An arginine on a helix of the target, a bacterial DUF2272 domain-containing protein, stands out in a site built mostly from loops. Facing it is a minibinder of 63 residues, which presents two helices and their connecting loop. None of these binders has been made or assayed: all structures and outcomes are computed.

Target sequence: MATAYVKRLVTIAEEQYNNFHLDSESDADLSKQIKKYWTDLGLSFPGVATAWSAIFISWCVQKAGATKNEFLFSAAHARFVNAAIQNMLANKGVFKAFPYHDIEPNLGDIIQHNRGNNTYDFQFAKMNKAYESHSAIVVEKGTDSKGNYVLTIGGNESDSIRKKQIRLNDKWRIIKRKINPYISIVQNLK

Starting binder: SSEEIKRRMRETAGQIKAKTRELAAVEKSGLKTEANKRHISDLKILIEFAKNLYKQLKEELAQ

The predicted pose of the binder on its target:
């Protein structure tokens, strides 16, 4: 059963998708909303050409009710993933990151993967706060004729907000891929 | 390969340049919120890591 926090987070991410998935970041409505993501986090807006995918994640997590003591709101995926790994290592907090194949993803979790044909792994994410990556929020978990899956919502995907499918195996683990391999799952226990 | 190292060096140099411009703009804005101070600190960390990566790639290319 999803917690009240997780339900709010999923609802917020779905609302952003529903409102904006047909817009590009250059369109007036989404451009205005991207500025709001930055300013609601207490940050200067640097323009839509600056990558905003991590800002989108941080905004959703904060909008749903997480505090700065619970989640490290950041413009960098690597930064809040690294903080969540430290939580896992210390066995504290409500956002803890694990190697992507070590746990089953659930609603409200954040799934991180490589971009730009990089091959960083969990050990690299544990030791580094700066590198290219991407993450998205799990908003649906299910099974269809092809097997188990989750759906994620992420920002700055094709210059917009997109919903994407991630396939899971029969044990509900993310299936390994060669190109832009997955790195971590930030487990949401809030 | 030598070409892949060069590609990564160009990408990393672009990231350093872009993040350095962003840092300058954010500092110039004068916004003093805790969130913005953390963002400045994080940009400095990102730039330092990228510079170190660039140096490592340059040394690898030279081998």
């Amino acid at each position: 059963m999803a917690t009240a926090y997780v339900k709010r987070l999923v609802t917020i991410a779905e609302e952003q998708y529903n409102n904006f998935h047909l817009d590009s970041e250059s369109d007036a409505d989404l451009s205005k909303q991207i500025k709001k993501y930055w300013t609601d986090l207490g940050l200067s807006f640097p323009g839509v050409a600056t990558a905003w995918s991590a800002i989108f994640i941080s905004w959703c997590v904060q909008k749903a009710g997480a505090t700065k003591n619970e989640f490290l709101f950041s413009a960098a995926h690597a930064r809040f993933v690294n903080a969540a790994i430290q939580n896992m290592l210390a066995n504290k907090g409500v956002f803890k990151a694990f190697p992507y194949h070590d746990i089953e993803p659930n609603l409200g979790d954040i799934i991180q993967h490589n971009r730009g044909n990089n091959t960083y792994d969990f050990q690299f994410a544990k030791m580094n706060k700066a590198y290219e990556s991407h993450s998205a929020i799990v908003v649906e978990k299910g099974t269809d004729s092809k097997g188990n899956y989750v759906l994620t919502i992420g920002g700055n995907e094709s210059d917009s907000i997109r919903k994407k499918q991630i396939r899971l195996n029969d044990k509900w683990r993310i299936i390994k891929r060669k190109i832009n391999p997955y790195i971590s799952i930030v487990q949401n226990l809030k | 390969s030598s070409e892949e190292i060069k590609r990564r060096m160009r990408e990393t140099a672009g990231q350093i340049k872009a993040k350095t411009r962003e840092l300058a703009a954010v500092e110039k804005s004068g916004l003093k919120t805790e969130a913005n101070k953390r963002h400045i600190s994080d940009l400095k960390i990102l730039i330092e890591f990228a510079k170190n990566l660039y140096k490592q790639l340059k040394e690898e290319l030279a081998q």

That arginine, R79, forms a salt bridge with binder D42. Each trial is compared with the working design, the best variant so far, beginning with the starting binder.

## Trial 1: F49V

Problem: Binder F49, on helix 2, grazes target N128 and A130. What follows from shrinking it to valine?

Solution: F49V ranks far worse. No reliable pose emerges, but the ring may fill space that valine cannot.

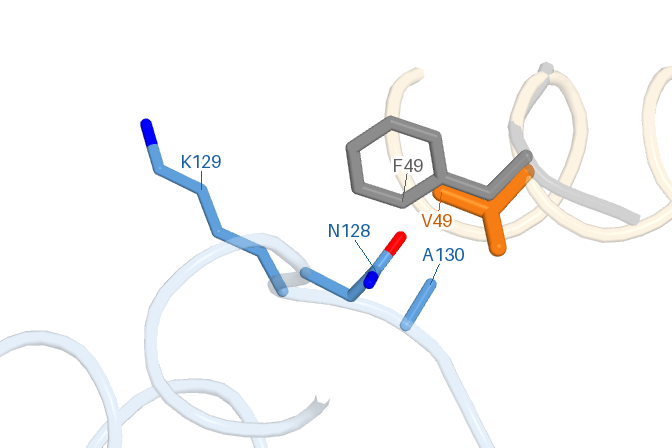
F49V laid onto the earlier pose, with the old side chain gray, the new one orange, and target N128, K129 and A130 blue. Each close-up shows one of several predicted models, with close polar atoms joined by dashes; the text goes by what most predictions agree on, which may be fewer bonds.

## Trial 2: R38I

Problem: Binder R38, on helix 2, rests against target L72. How does isoleucine compare?

Solution: The mutation is predicted to be damaging. The binder's placement becomes uncertain; perhaps a short, branched side chain lacks the necessary reach.

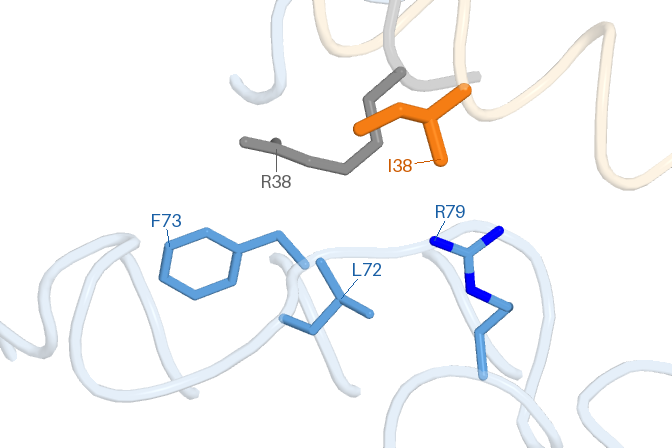
R38I with target L72, F73 and R79.

## Trial 3: E34S

Problem: Binder E34, on helix 2, has no lasting contact with the target. What does serine do here?

Solution: It ranks far worse, with no dependable pose. The contacts do not explain why.

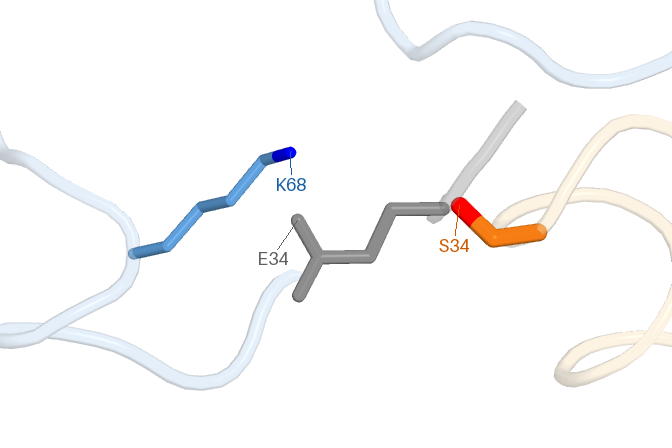
E34S with target K68.

## Trial 4: L31F

Problem: L31, in the binder's loop, lies against target L43 and S44. How does phenylalanine fare?

Solution: L31F ranks worse, and the complex cannot be modelled with confidence. The ring may be too bulky for this spot.

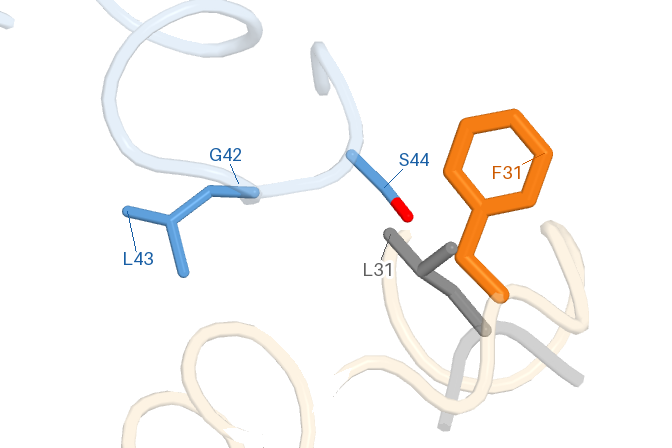
L31F with target G42, L43 and S44.

## Trial 5: E22R+H39F

Problem: Binder E22, on helix 1, brushes target W38, P46 and T50. Binder H39, on helix 2, nestles against target W38, L43 and A75. What happens with E22R+H39F?

Solution: The pair is predicted to be severely damaging and leaves no trustworthy pose. The charge reversal, the loss of histidine's polar ring, or both could be responsible.

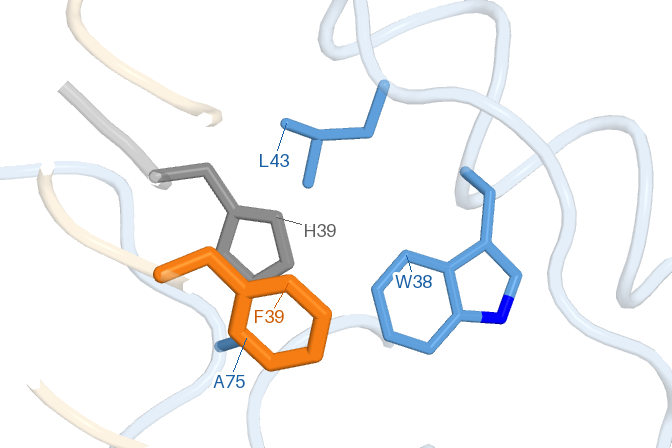
H39F with target W38, L43 and A75.

## Trial 6: A25L

Problem: Binder A25, on helix 1, makes no consistent target contact. What does leucine change?

Solution: A25L ranks better and enters the working design. L25 lightly touches target S44 and P46, and binder E22 settles against P46. The longer nonpolar side chain probably helps close a gap.

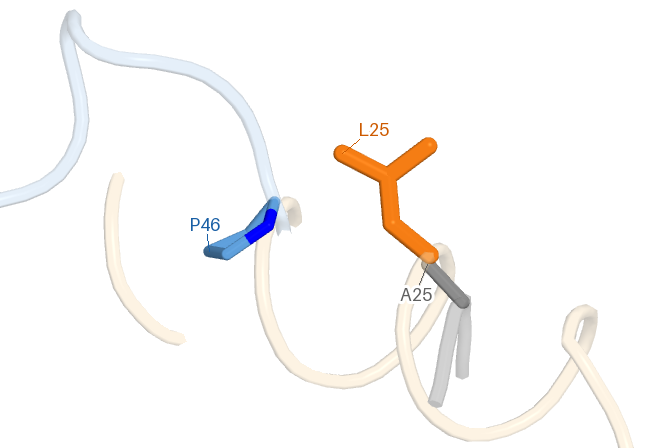
A25L with target P46.

## Trial 7: D42Y

Problem: Binder D42, on helix 2, leans on target R79 and pairs with its charge. How does tyrosine compare?

Solution: The variant ranks far worse and has no credible pose. Losing the salt bridge is a likely cause, though added bulk may contribute.

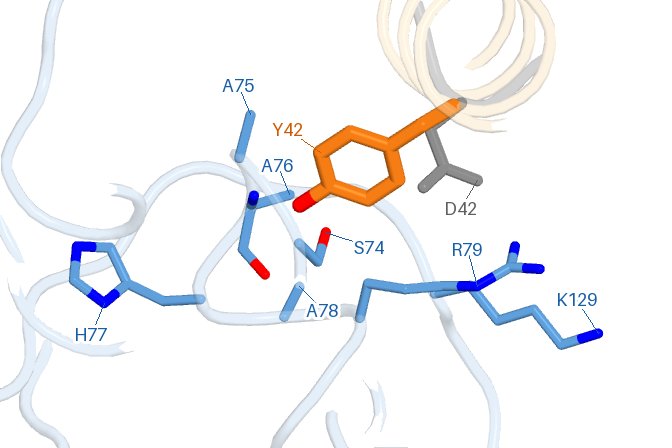
D42Y laid onto the earlier pose, with target S74 through R79 and K129.

## Trial 8: E11Q

Problem: Binder E11, on helix 1, skims target G116. What is the effect of its neutral counterpart, glutamine?

Solution: E11Q is predicted to be tolerated, ranking about the same, and is not kept. Q11 sits against G116 and hydrogen-bonds to its backbone, which may only replace a bond to water.

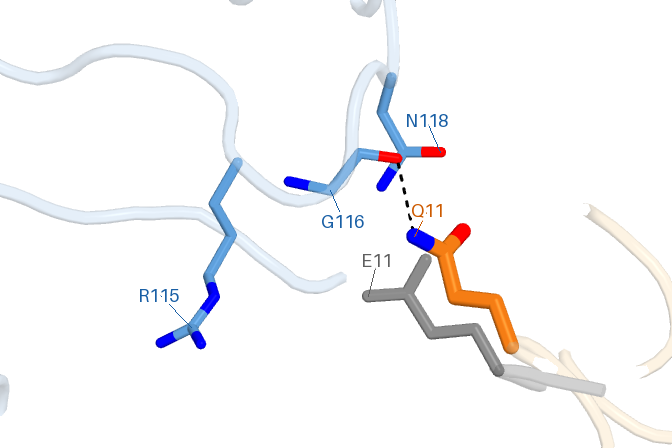
E11Q with target R115, G116 and N118.

## Trial 9: L53F

Problem: Binder L53, on helix 2, just reaches target Y120. What comes of placing phenylalanine there?

Solution: A strongly damaging effect is predicted. The pose is unreliable, so crowding by the larger ring is only a guess.

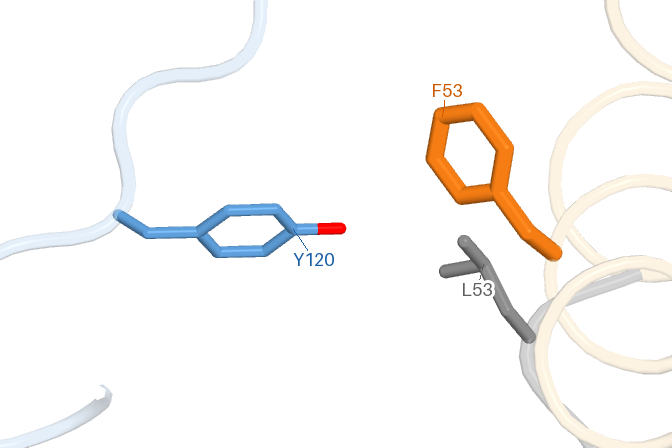
L53F with target Y120.

## Trial 10: V26L

Problem: Binder V26, on helix 1, makes glancing contact with target S44. How does leucine rank?

Solution: It ranks far worse, without a convincing pose. So faint a contact does little to explain so large an effect.

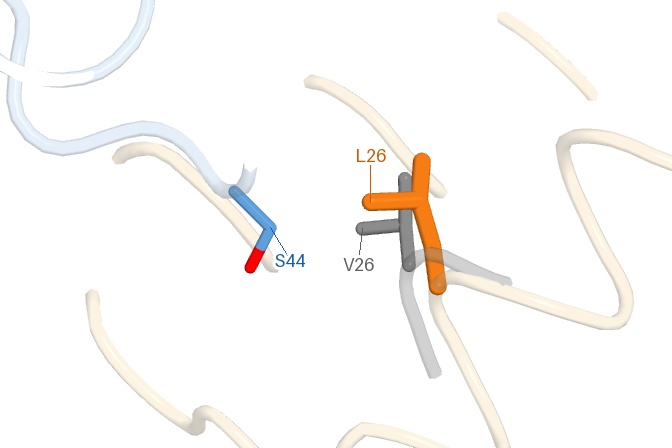
V26L with target S44.

## Trial 11: N36G

Problem: Binder N36, on helix 2, hydrogen-bonds to the backbone of target S44. What happens with glycine?

Solution: N36G ranks worse. G36 only grazes target L43, the hydrogen bond disappears, and binder A35 comes away from L43. The amide probably anchors this region, and glycine may also loosen the helix.

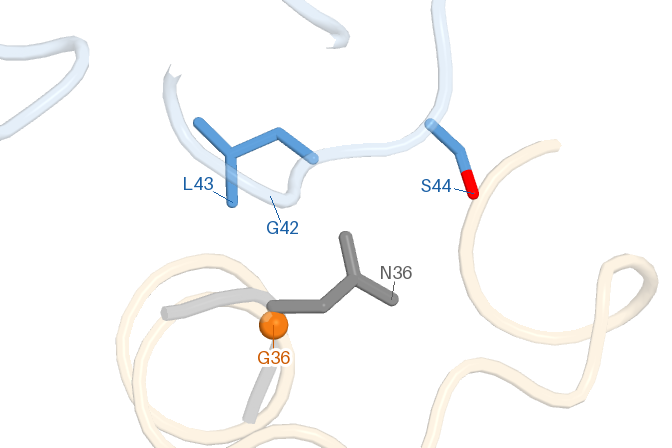
N36G with target G42, L43 and S44.

## Trial 12: E11F

Problem: Binder E11 still skims target G116. What does phenylalanine do in its place?

Solution: E11F is predicted to be highly advantageous and joins the working design. The ring lies against target R115, G116 and E132, while binder R8 gains contact with target N117 and a hydrogen bond to N118. Since glutamine removes the charge to little effect, the broad aromatic surface is the likelier cause.

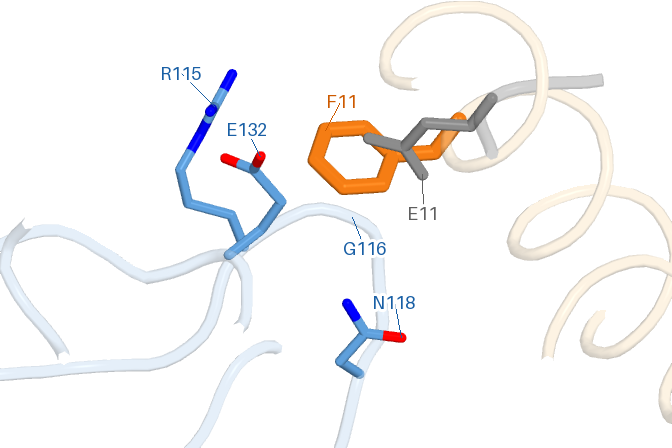
E11F with target R115, G116, N118 and E132.

## Trial 13: R8F

Problem: Binder R8, on helix 1, now touches target N117 and hydrogen-bonds to N118. How does phenylalanine fare here?

Solution: R8F ranks far worse, and its placement is uncertain. The ring cannot donate a hydrogen bond and probably suits these polar neighbours poorly.

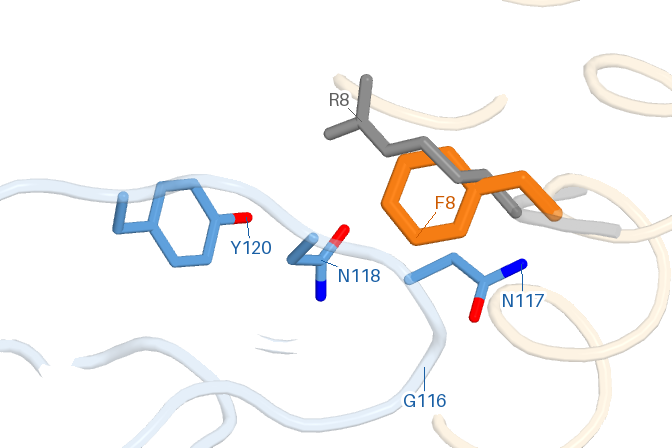
R8F laid onto the earlier pose, with target G116, N117, N118 and Y120.

## Trial 14: I45D+L46I

Problem: On binder helix 2, I45 rests on target A130, and L46 on A130 and Y131. What does I45D+L46I do?

Solution: The pair ranks better, and both mutations pass into the working design. D45 forms a salt bridge with target R79, while I46 keeps only the A130 contact. Binder D42 gains packing against R79, binder F49 against A130, and binder R38 no longer presses its positive charge close to R79. Improved charge pairing is a plausible reason, although neither mutation is tried alone.

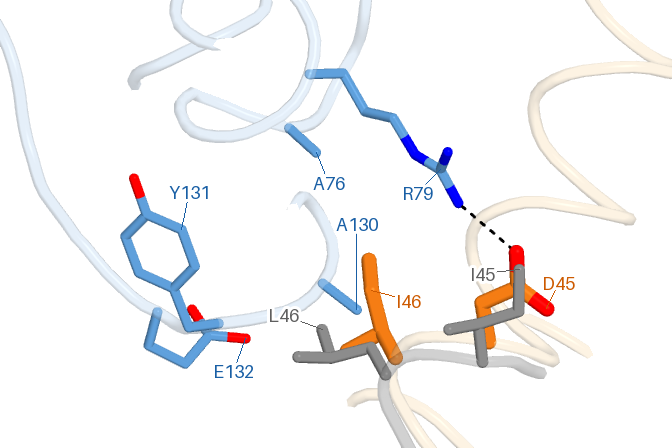
I45D+L46I with target A76, R79, A130, Y131 and E132.

## Trial 15: E22Y

Problem: Binder E22 now lies against target P46 and T50. What results from tyrosine?

Solution: E22Y is predicted to be damaging. Y22 keeps both contacts and adds target W38, and binder K19 forms a salt bridge with target E132. However, binder L25, A35 and H39 lose their packing against P46, L43 and W38, respectively. The ring seems to gain its place at its neighbours' expense.

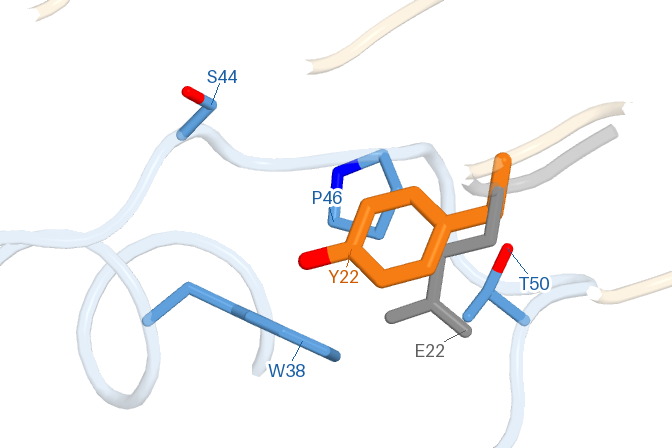
E22Y with target W38, S44, P46 and T50.

## Trial 16: N36Y+F49V

Problem: Binder N36 hydrogen-bonds to the backbone and side chain of target S44. Binder F49 now sits against target Y120, F124, A130 and Y131. How does N36Y+F49V compare?

Solution: It ranks far worse. Y36 merely brushes target L43, and V49 scarcely reaches A130. Binder S29 and T33 lose their hydrogen bonds to target S44 and G42, binder A35 leaves L43, and binder R38 approaches the like charge of target R79. Both patches probably suffer, but the share of each mutation is unknown, even though F49V alone is predicted to damage the starting binder.

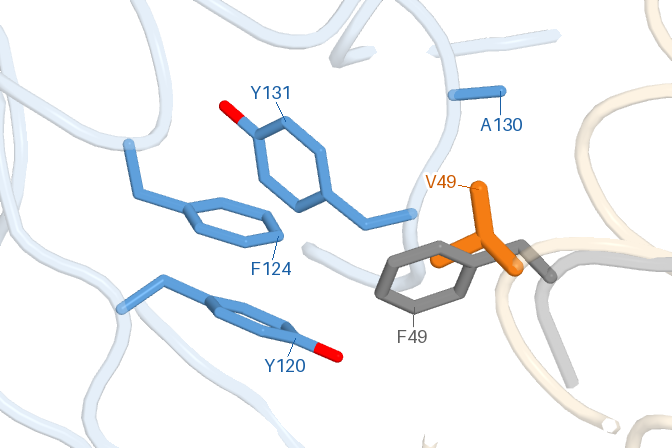
F49V with target Y120, F124, A130 and Y131.

## What the target wants

The best design overall carries E11F+A25L+I45D+L46I. It ranks far better than the start, and its interface is predicted with confidence.

Final binder: SSEEIKRRMRFTAGQIKAKTRELALVEKSGLKTEANKRHISDLKDIIEFAKNLYKQLKEELAQ

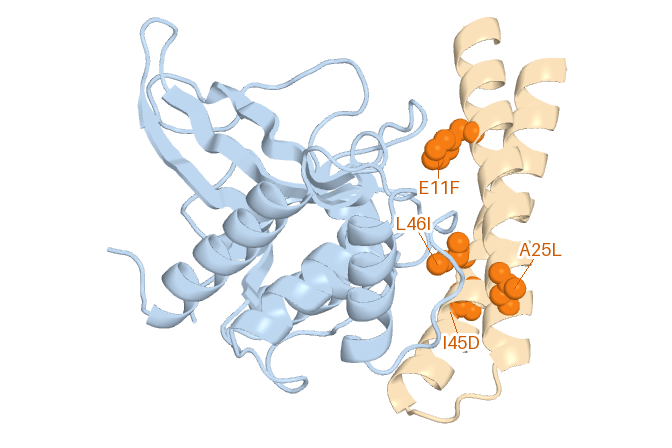
The final complex, with the target pale blue, the binder pale orange, and side chains that differ from the start as orange spheres.

On binder helix 1, the predictions favor an aromatic ring at 11 against target R115, G116 and E132, arginine at 8 beside N117 and N118, and leucine at 25 near P46. Around the binder's loop, they favor keeping L31 against target L43 and S44, along with the hydrogen bonds of binder S29, T33 and N36.

On helix 2, they favor aspartates at 42 and 45 facing target R79, the latter tried only alongside isoleucine at 46. They also favor arginine at 38 against target L72 and phenylalanine at 49 against Y120, F124, A130 and Y131. Binder H39 remains against target W38, L43 and A75.

The predictions argue against larger side chains at binder positions 22, 26, 31 and 53, smaller ones at 34, 36, 38 and 49, and aromatic replacements for the charges at 8 and 42. Sparse contact with the target does not by itself make a position safe to change.